Researcher: How does a helix grip the face of a β-sheet where greasy and aromatic side chains lie among polar and charged ones? That is the problem posed by this site on a YbjQ family protein from Tissierellia bacterium, and our binder is a 94-residue minibinder.

The target is: MIFTKNPYDPELYEHMGLFFDSAVFTSSIQSDLAVLTKSFRTDNIEEYEAMMAKQYKKLYDKIQMKLEAQGCDGLFNTAFHTEVLYAGTILLYVSGDKVKRL

The starting design is: SEEEEKKLFEELLEAVPYMMELAEKVAEAMEGDPNEKEVVQLLYRIFALLVRGSLNMKKVMEKFEKIVEEFLEMYKKNGEAAVKELKRIVKELQ

Predicted starting complex, target first:
Amino acid sequence: MIFTKNPYDPELYEHMGLFFDSAVFTSSIQSDLAVLTKSFRTDNIEEYEAMMAKQYKKLYDKIQMKLEAQGCDGLFNTAFHTEVLYAGTILLYVSGDKVKRL
Amino acid sequence: SEEEEKKLFEELLEAVPYMMELAEKVAEAMEGDPNEKEVVQLLYRIFALLVRGSLNMKKVMEKFEKIVEEFLEMYKKNGEAAVKELKRIVKELQ
Repeated sequence: MIFTKNPYDPELYEHMGLFFDSAVFTSSIQSDLAVLTKSFRTDNIEEYEAMMAKQYKKLYDKIQMKLEAQGCDGLFNTAFHTEVLYAGTILLYVSGDKVKRL
Repeated sequence: SEEEEKKLFEELLEAVPYMMELAEKVAEAMEGDPNEKEVVQLLYRIFALLVRGSLNMKKVMEKFEKIVEEFLEMYKKNGEAAVKELKRIVKELQ
């Protein structure tokens, strides 16, 4: 399964349509950062980044399962977006072009 | 409180599949339109802004559903105007 921000080559791939998916999560780390905005610490940033990486991986694993079930070989032109909804709660969403090898 | 935050998150988890279902209807109606990806991104943005503006998920979903329904009706008549209206809504909610 190929995931890339790059466009696909139409001589190598068939476009299968737009794909998008999302996940929401809440975190005490994010809530703690929102409370401590006046005295932000570097180690809290590293914990936040690790949490975000974990949540992105979970979303990609879900997307891979969905794309495999649809008979797709990849997702091209991927775009990631993160929205803070309220303290500690984040919406992740991903979009891209579903493709199948010609 | 911790209990209120948990209930709010559970309501959000129930709302997200409905938001996705509505976004999928829009994407299907716009299949092949070069603006399809942008419109889907605008819908995600609108959902997030509505949640930020209200912690009542029922009200959020009612407003989101109405925006989607009005977009679909307008899109049938004038797709360019429909996209411009979504952009206006995002600007208004910011």

Modeller: All the structures and binding outcomes here are computed predictions, not experimental measurements. Binder helices 1 and 2 lie against the target's strands. Each trial alters the baseline, meaning the best design so far.

Researcher: The first trial is R45Y, in helix 2. What happens?

Modeller: The design is about as likely to bind, by the model, so the baseline stays. Arginine forms a salt bridge with target E83, whereas tyrosine only rests against it. Binder Q41 gains a hydrogen bond to target S95, while helix 1 loses some contact with target F20. The bridge appears dispensable, at least with these offsetting shifts.

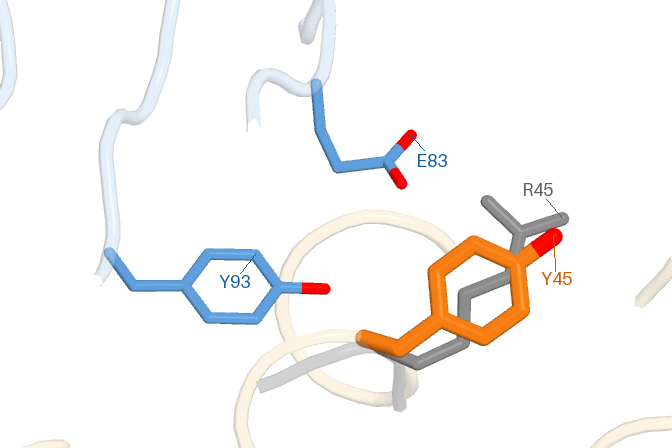
R45Y beside target E83 and Y93, with the old side chain gray, the new one orange and target residues blue. Here and below, any dashes link polar atoms that lie close in one sampled model; the text counts only contacts that most of the models share.

Researcher: What about F47T with V51I, both in helix 2?

Modeller: The model rates that pair less likely to bind, and it is dropped. Phenylalanine only grazes target L91, and threonine makes no lasting contact. The longer isoleucine meets target L85 where valine meets Y86, and binder M20 loses target F20 and D21. Either substitution could be responsible.

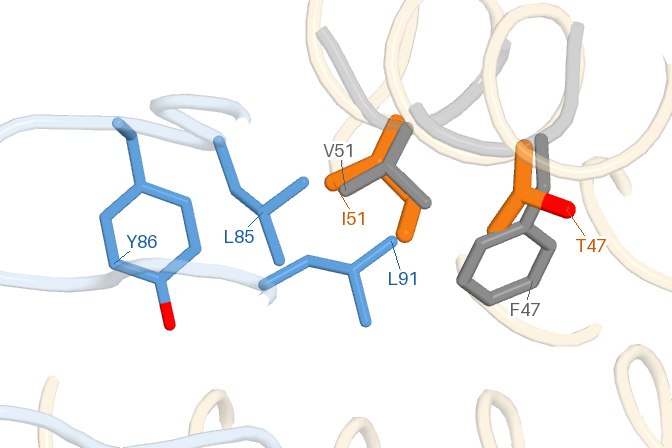
F47T and V51I with target L85, Y86 and L91.

Researcher: And A23E, in helix 1?

Modeller: Binding becomes far less likely in the model, so alanine stays. Its methyl group sits against target F20, but with glutamate the binder finds no reliable placement. Pressing a charge onto that nonpolar ring probably costs too much in lost hydration.

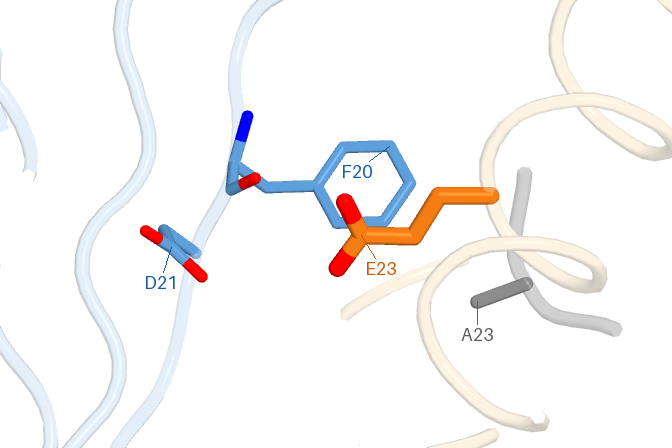
A23E laid onto the earlier design's pose, near target F20 and D21.

Researcher: How does F9Q in helix 1 fare with R52H in helix 2?

Modeller: That variant is far less likely to bind, by the model, and is set aside. Phenylalanine spans target V24, F25, T26 and T89. Of those, glutamine keeps only T26, adding contact with target A87 and a hydrogen bond to its backbone. Histidine trades arginine's contact with target L85 for a hydrogen bond to the V84 backbone. The new polar bonds seem a poor exchange for the lost packing, though the two effects are entangled.

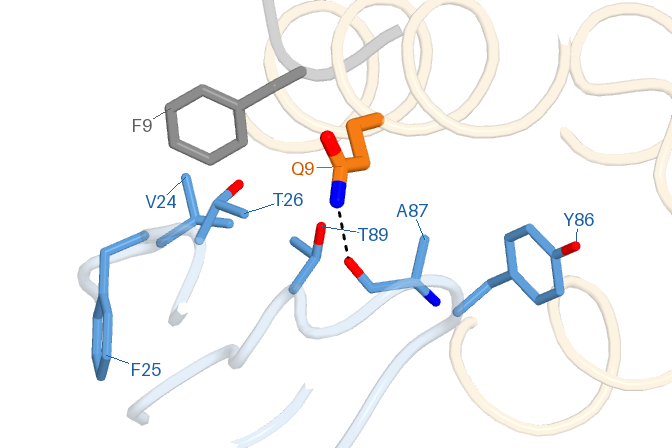
F9Q with target V24, F25, T26, A87 and T89.

Researcher: What does E36G do in helix 2?

Modeller: The modelled likelihood of binding hardly moves, and the baseline stands. Glutamate leans on target L18, which glycine scarcely reaches. Binder K37 and Y44 pick up contacts elsewhere, so the side chain's packing is either minor or compensated.

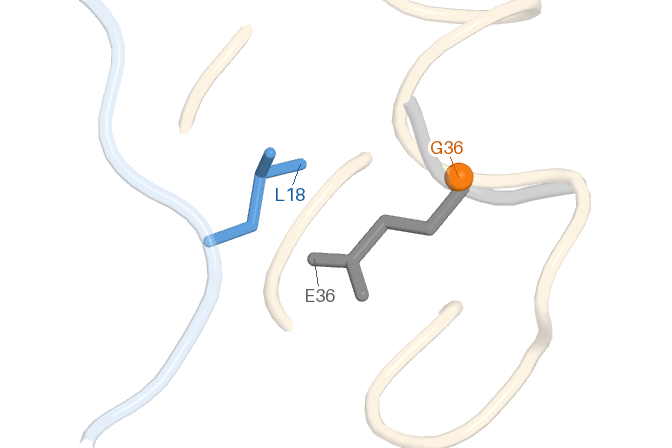
E36G next to target L18.

Researcher: And E24A, in helix 1?

Modeller: By the model, it leaves the design far less likely to bind, so glutamate is retained. Glutamate lies against target F20, presumably through its methylene groups, and with alanine the complex has no dependable arrangement. That contact alone hardly explains so large an effect.

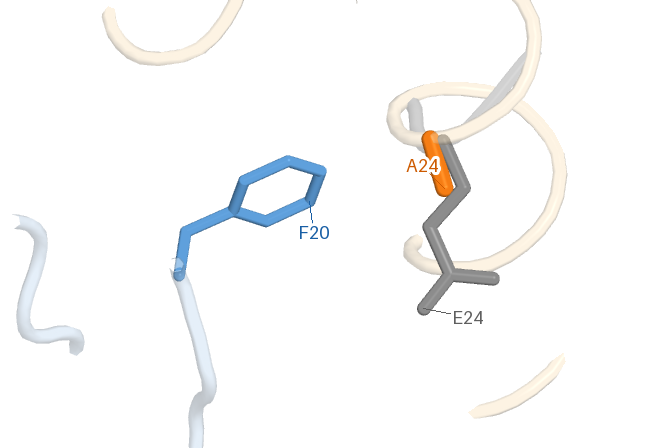
E24A superimposed on the earlier design's pose, beside target F20.

Researcher: What about F9S by itself?

Modeller: The model finds it far less likely to bind, and it is discarded. Serine gives up the ring's hold on target V24, F25 and T26, and merely brushes Y86 and T89. As a lone substitution, it suggests that this patch needs a broad nonpolar surface.

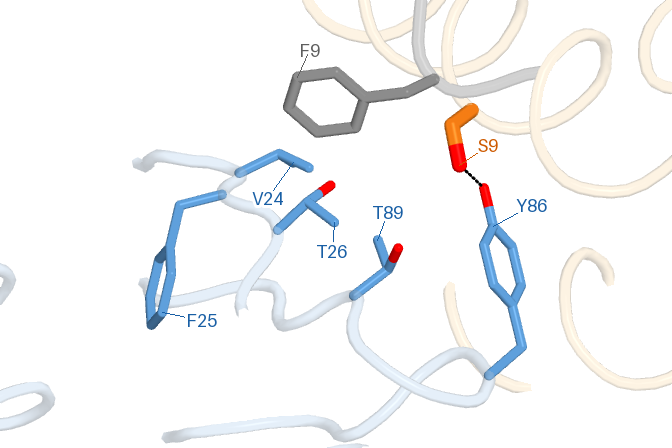
F9S with target V24, F25, T26, Y86 and T89.

Researcher: How does A23L turn out?

Modeller: It is more likely to bind, by the model, and becomes the baseline. Like alanine, leucine contacts target F20, but it probably covers more of the ring, without glutamate's charge. Binder Y44 also gains a hydrogen bond to target S22, while binder M20 loses target D21.

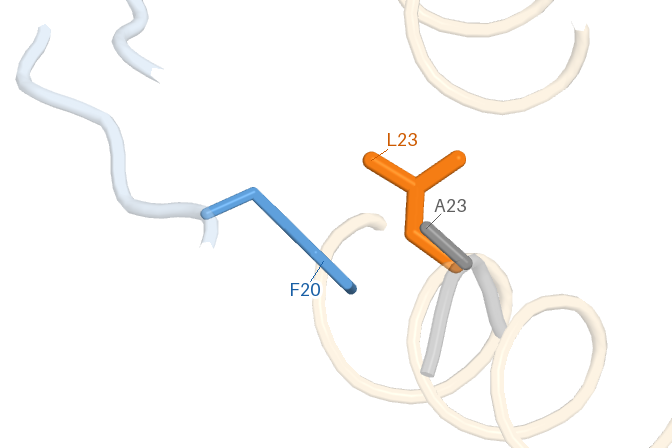
A23L against target F20.

Researcher: What follows from L12S, in helix 1?

Modeller: A design far less likely to bind, in the model's view, so leucine stays. Leucine nestles among target V24, L85 and Y86. Serine loses the first and only skims the others, probably leaving a hydrophobic gap unfilled.

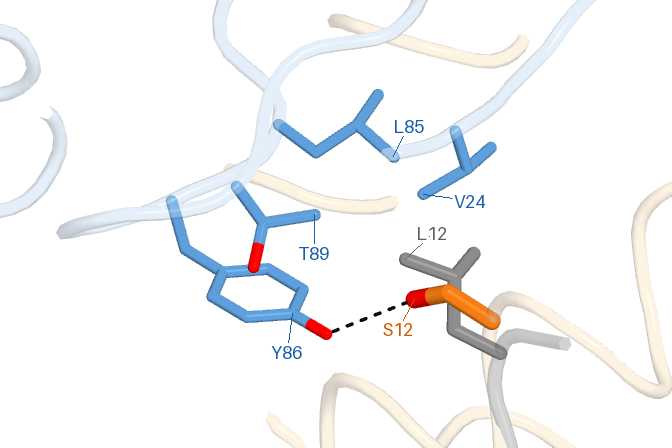
L12S with target V24, L85 and Y86.

Researcher: And Y44F, in helix 2?

Modeller: The model makes this one more likely to bind, and it joins A23L in the baseline. Both rings sit on target F20, S22 and Y93, but phenylalanine lacks the hydroxyl that bonds to S22. That bond may not repay the cost of taking the hydroxyl out of water. Binder V40 also gains contact with target L18, and binder Q41 a hydrogen bond to target S95.

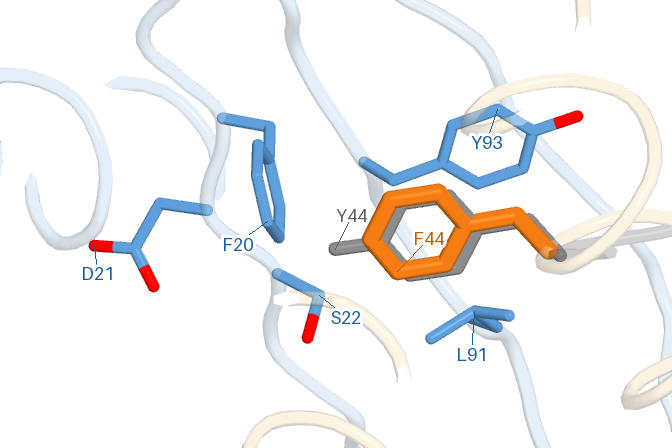
Y44F among target F20, S22 and Y93.

Researcher: What about K37Q with Q41N, a turn apart in helix 2?

Modeller: Together they make binding more likely, by the model, and both are carried forward. Glutamine at 37 keeps lysine's contacts with target L18 and S95 and its hydrogen bond to the N77 backbone, then adds bonds to the backbone and side chain of target S95. The shorter asparagine at 41 gives up a bond to target H81, keeps one to S95 and settles against Y93. Amides can both donate and accept hydrogen bonds, which plausibly suits this polar patch, but neither earns the credit alone.

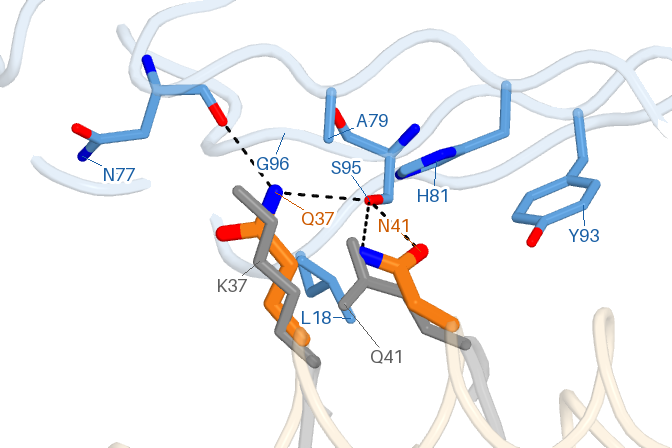
K37Q and Q41N with target L18, N77, H81, Y93 and S95.

Researcher: How about F44M with R52I?

Modeller: The result is less likely to bind, by the model, so neither is kept. Methionine holds target Y93 but loses F20 and S22. In this baseline, binder R52 forms a salt bridge with target E83 and a hydrogen bond to the V84 backbone. Isoleucine can make neither, and touches target L85 instead. Either loss might account for the decline.

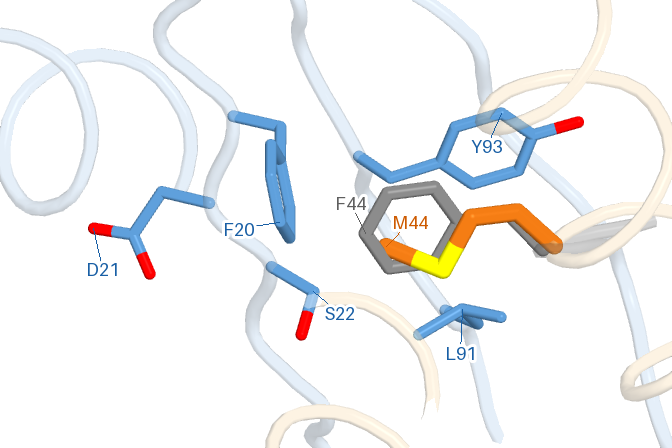
F44M with target F20, S22 and Y93.

Researcher: And F9N with A48I, the latter in helix 2?

Modeller: Far less likely to bind, the model says, and the baseline is unchanged. Asparagine swaps the ring's broad packing for hydrogen bonds to target T89 and the A87 backbone. Isoleucine lies against target E83, as alanine does. Losing the ring could be enough, judging from F9S, but A48I has no separate trial.

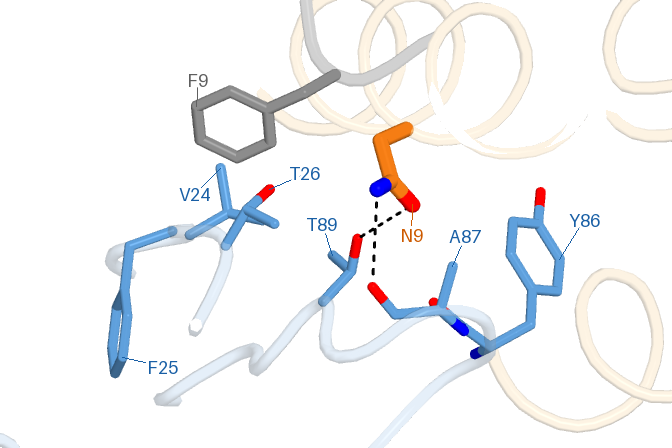
F9N with target V24, F25, T26, A87 and T89.

Researcher: What happens with R45D and F47I?

Modeller: The model judges the pair less likely to bind, and it is rejected. Aspartate hydrogen-bonds to target Y93 but replaces the salt bridge with a like charge near target E83. Isoleucine loses the faint touch on target L91, and helix 1 sheds contacts with target V24 and L85. Since neutral tyrosine is tolerated at 45, repulsion is a better suspect than the missing bridge, although F47I may contribute.

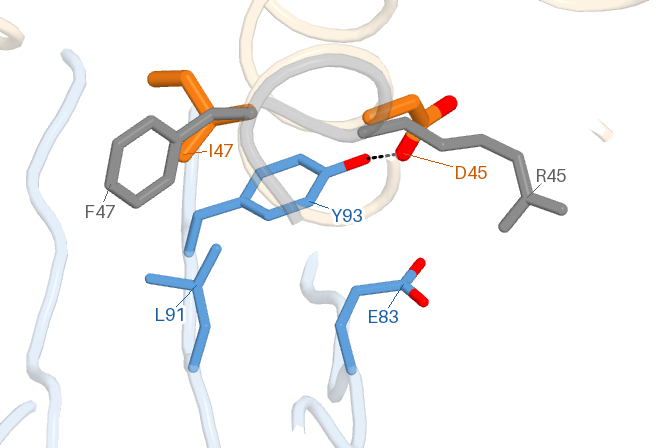
R45D and F47I with target E83, L91 and Y93.

Researcher: And E36K?

Modeller: It makes binding far less likely, by the model, so glutamate remains. The contact with target L18 gives way to a complex that cannot be placed with any certainty. Glycine is tolerated here, which points to the added positive charge, but the contacts do not show why.

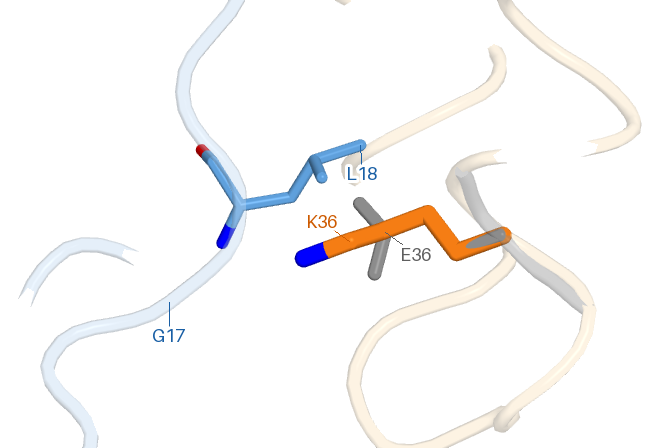
E36K laid onto the earlier design's pose, near target G17 and L18.

Researcher: What does L23Y give?

Modeller: That design is far less likely to bind in the model, and leucine is kept. Tyrosine still meets target F20, but binder L13 and V16 come away from target V24. The rigid ring may be too bulky, levering helix 1 out of position.

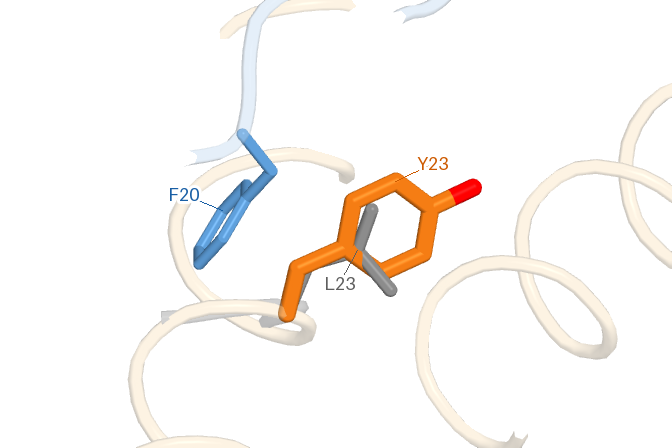
L23Y against target F20.

Researcher: And L12F?

Modeller: By the model, it is less likely to bind, so the baseline holds. Phenylalanine keeps leucine's contacts with target V24 and L85 and adds T89, while binder N41 loses target Y93. With serine also disfavored, the spot seems to suit leucine's size and shape.

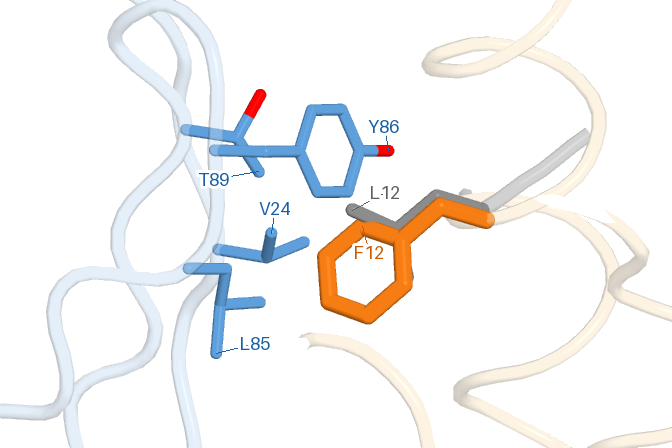
L12F with target V24, L85 and T89.

Researcher: Which design comes out best overall?

Modeller: The one carrying A23L, K37Q, Q41N and Y44F. The model rates it far more likely to bind than the starting design, and is confident of its interface.

Its sequence is: SEEEEKKLFEELLEAVPYMMELLEKVAEAMEGDPNEQEVVNLLFRIFALLVRGSLNMKKVMEKFEKIVEEFLEMYKKNGEAAVKELKRIVKELQ

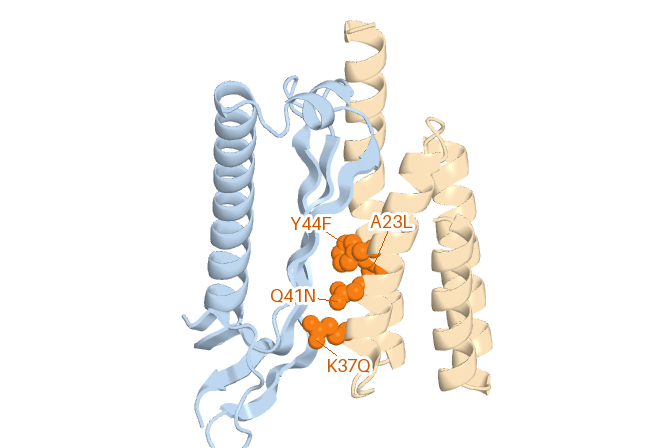
The final complex, with the target pale blue, the binder pale orange and the side chains that differ from the start as orange spheres.

Researcher: So what does this target want from a binder?

Modeller: The predictions favor well-fitted nonpolar side chains: binder F9 across target V24, F25, T26 and T89, binder L12 on target V24 and L85, and binder L23 and F44 against target F20. They also favor the binder's amide pair, Q37 and N41, around target S95, and keeping binder E24. Binder R45 and R52 complement target E83, though the bridge from 45 looks optional.

On the binder, the predictions argue against small or polar residues at 9 and 12, phenylalanine at 12, glutamate or tyrosine at 23, alanine at 24, lysine at 36 and, more tentatively, an acid at 45. Here they favor a close nonpolar fit over hydrogen bonds gained at its expense.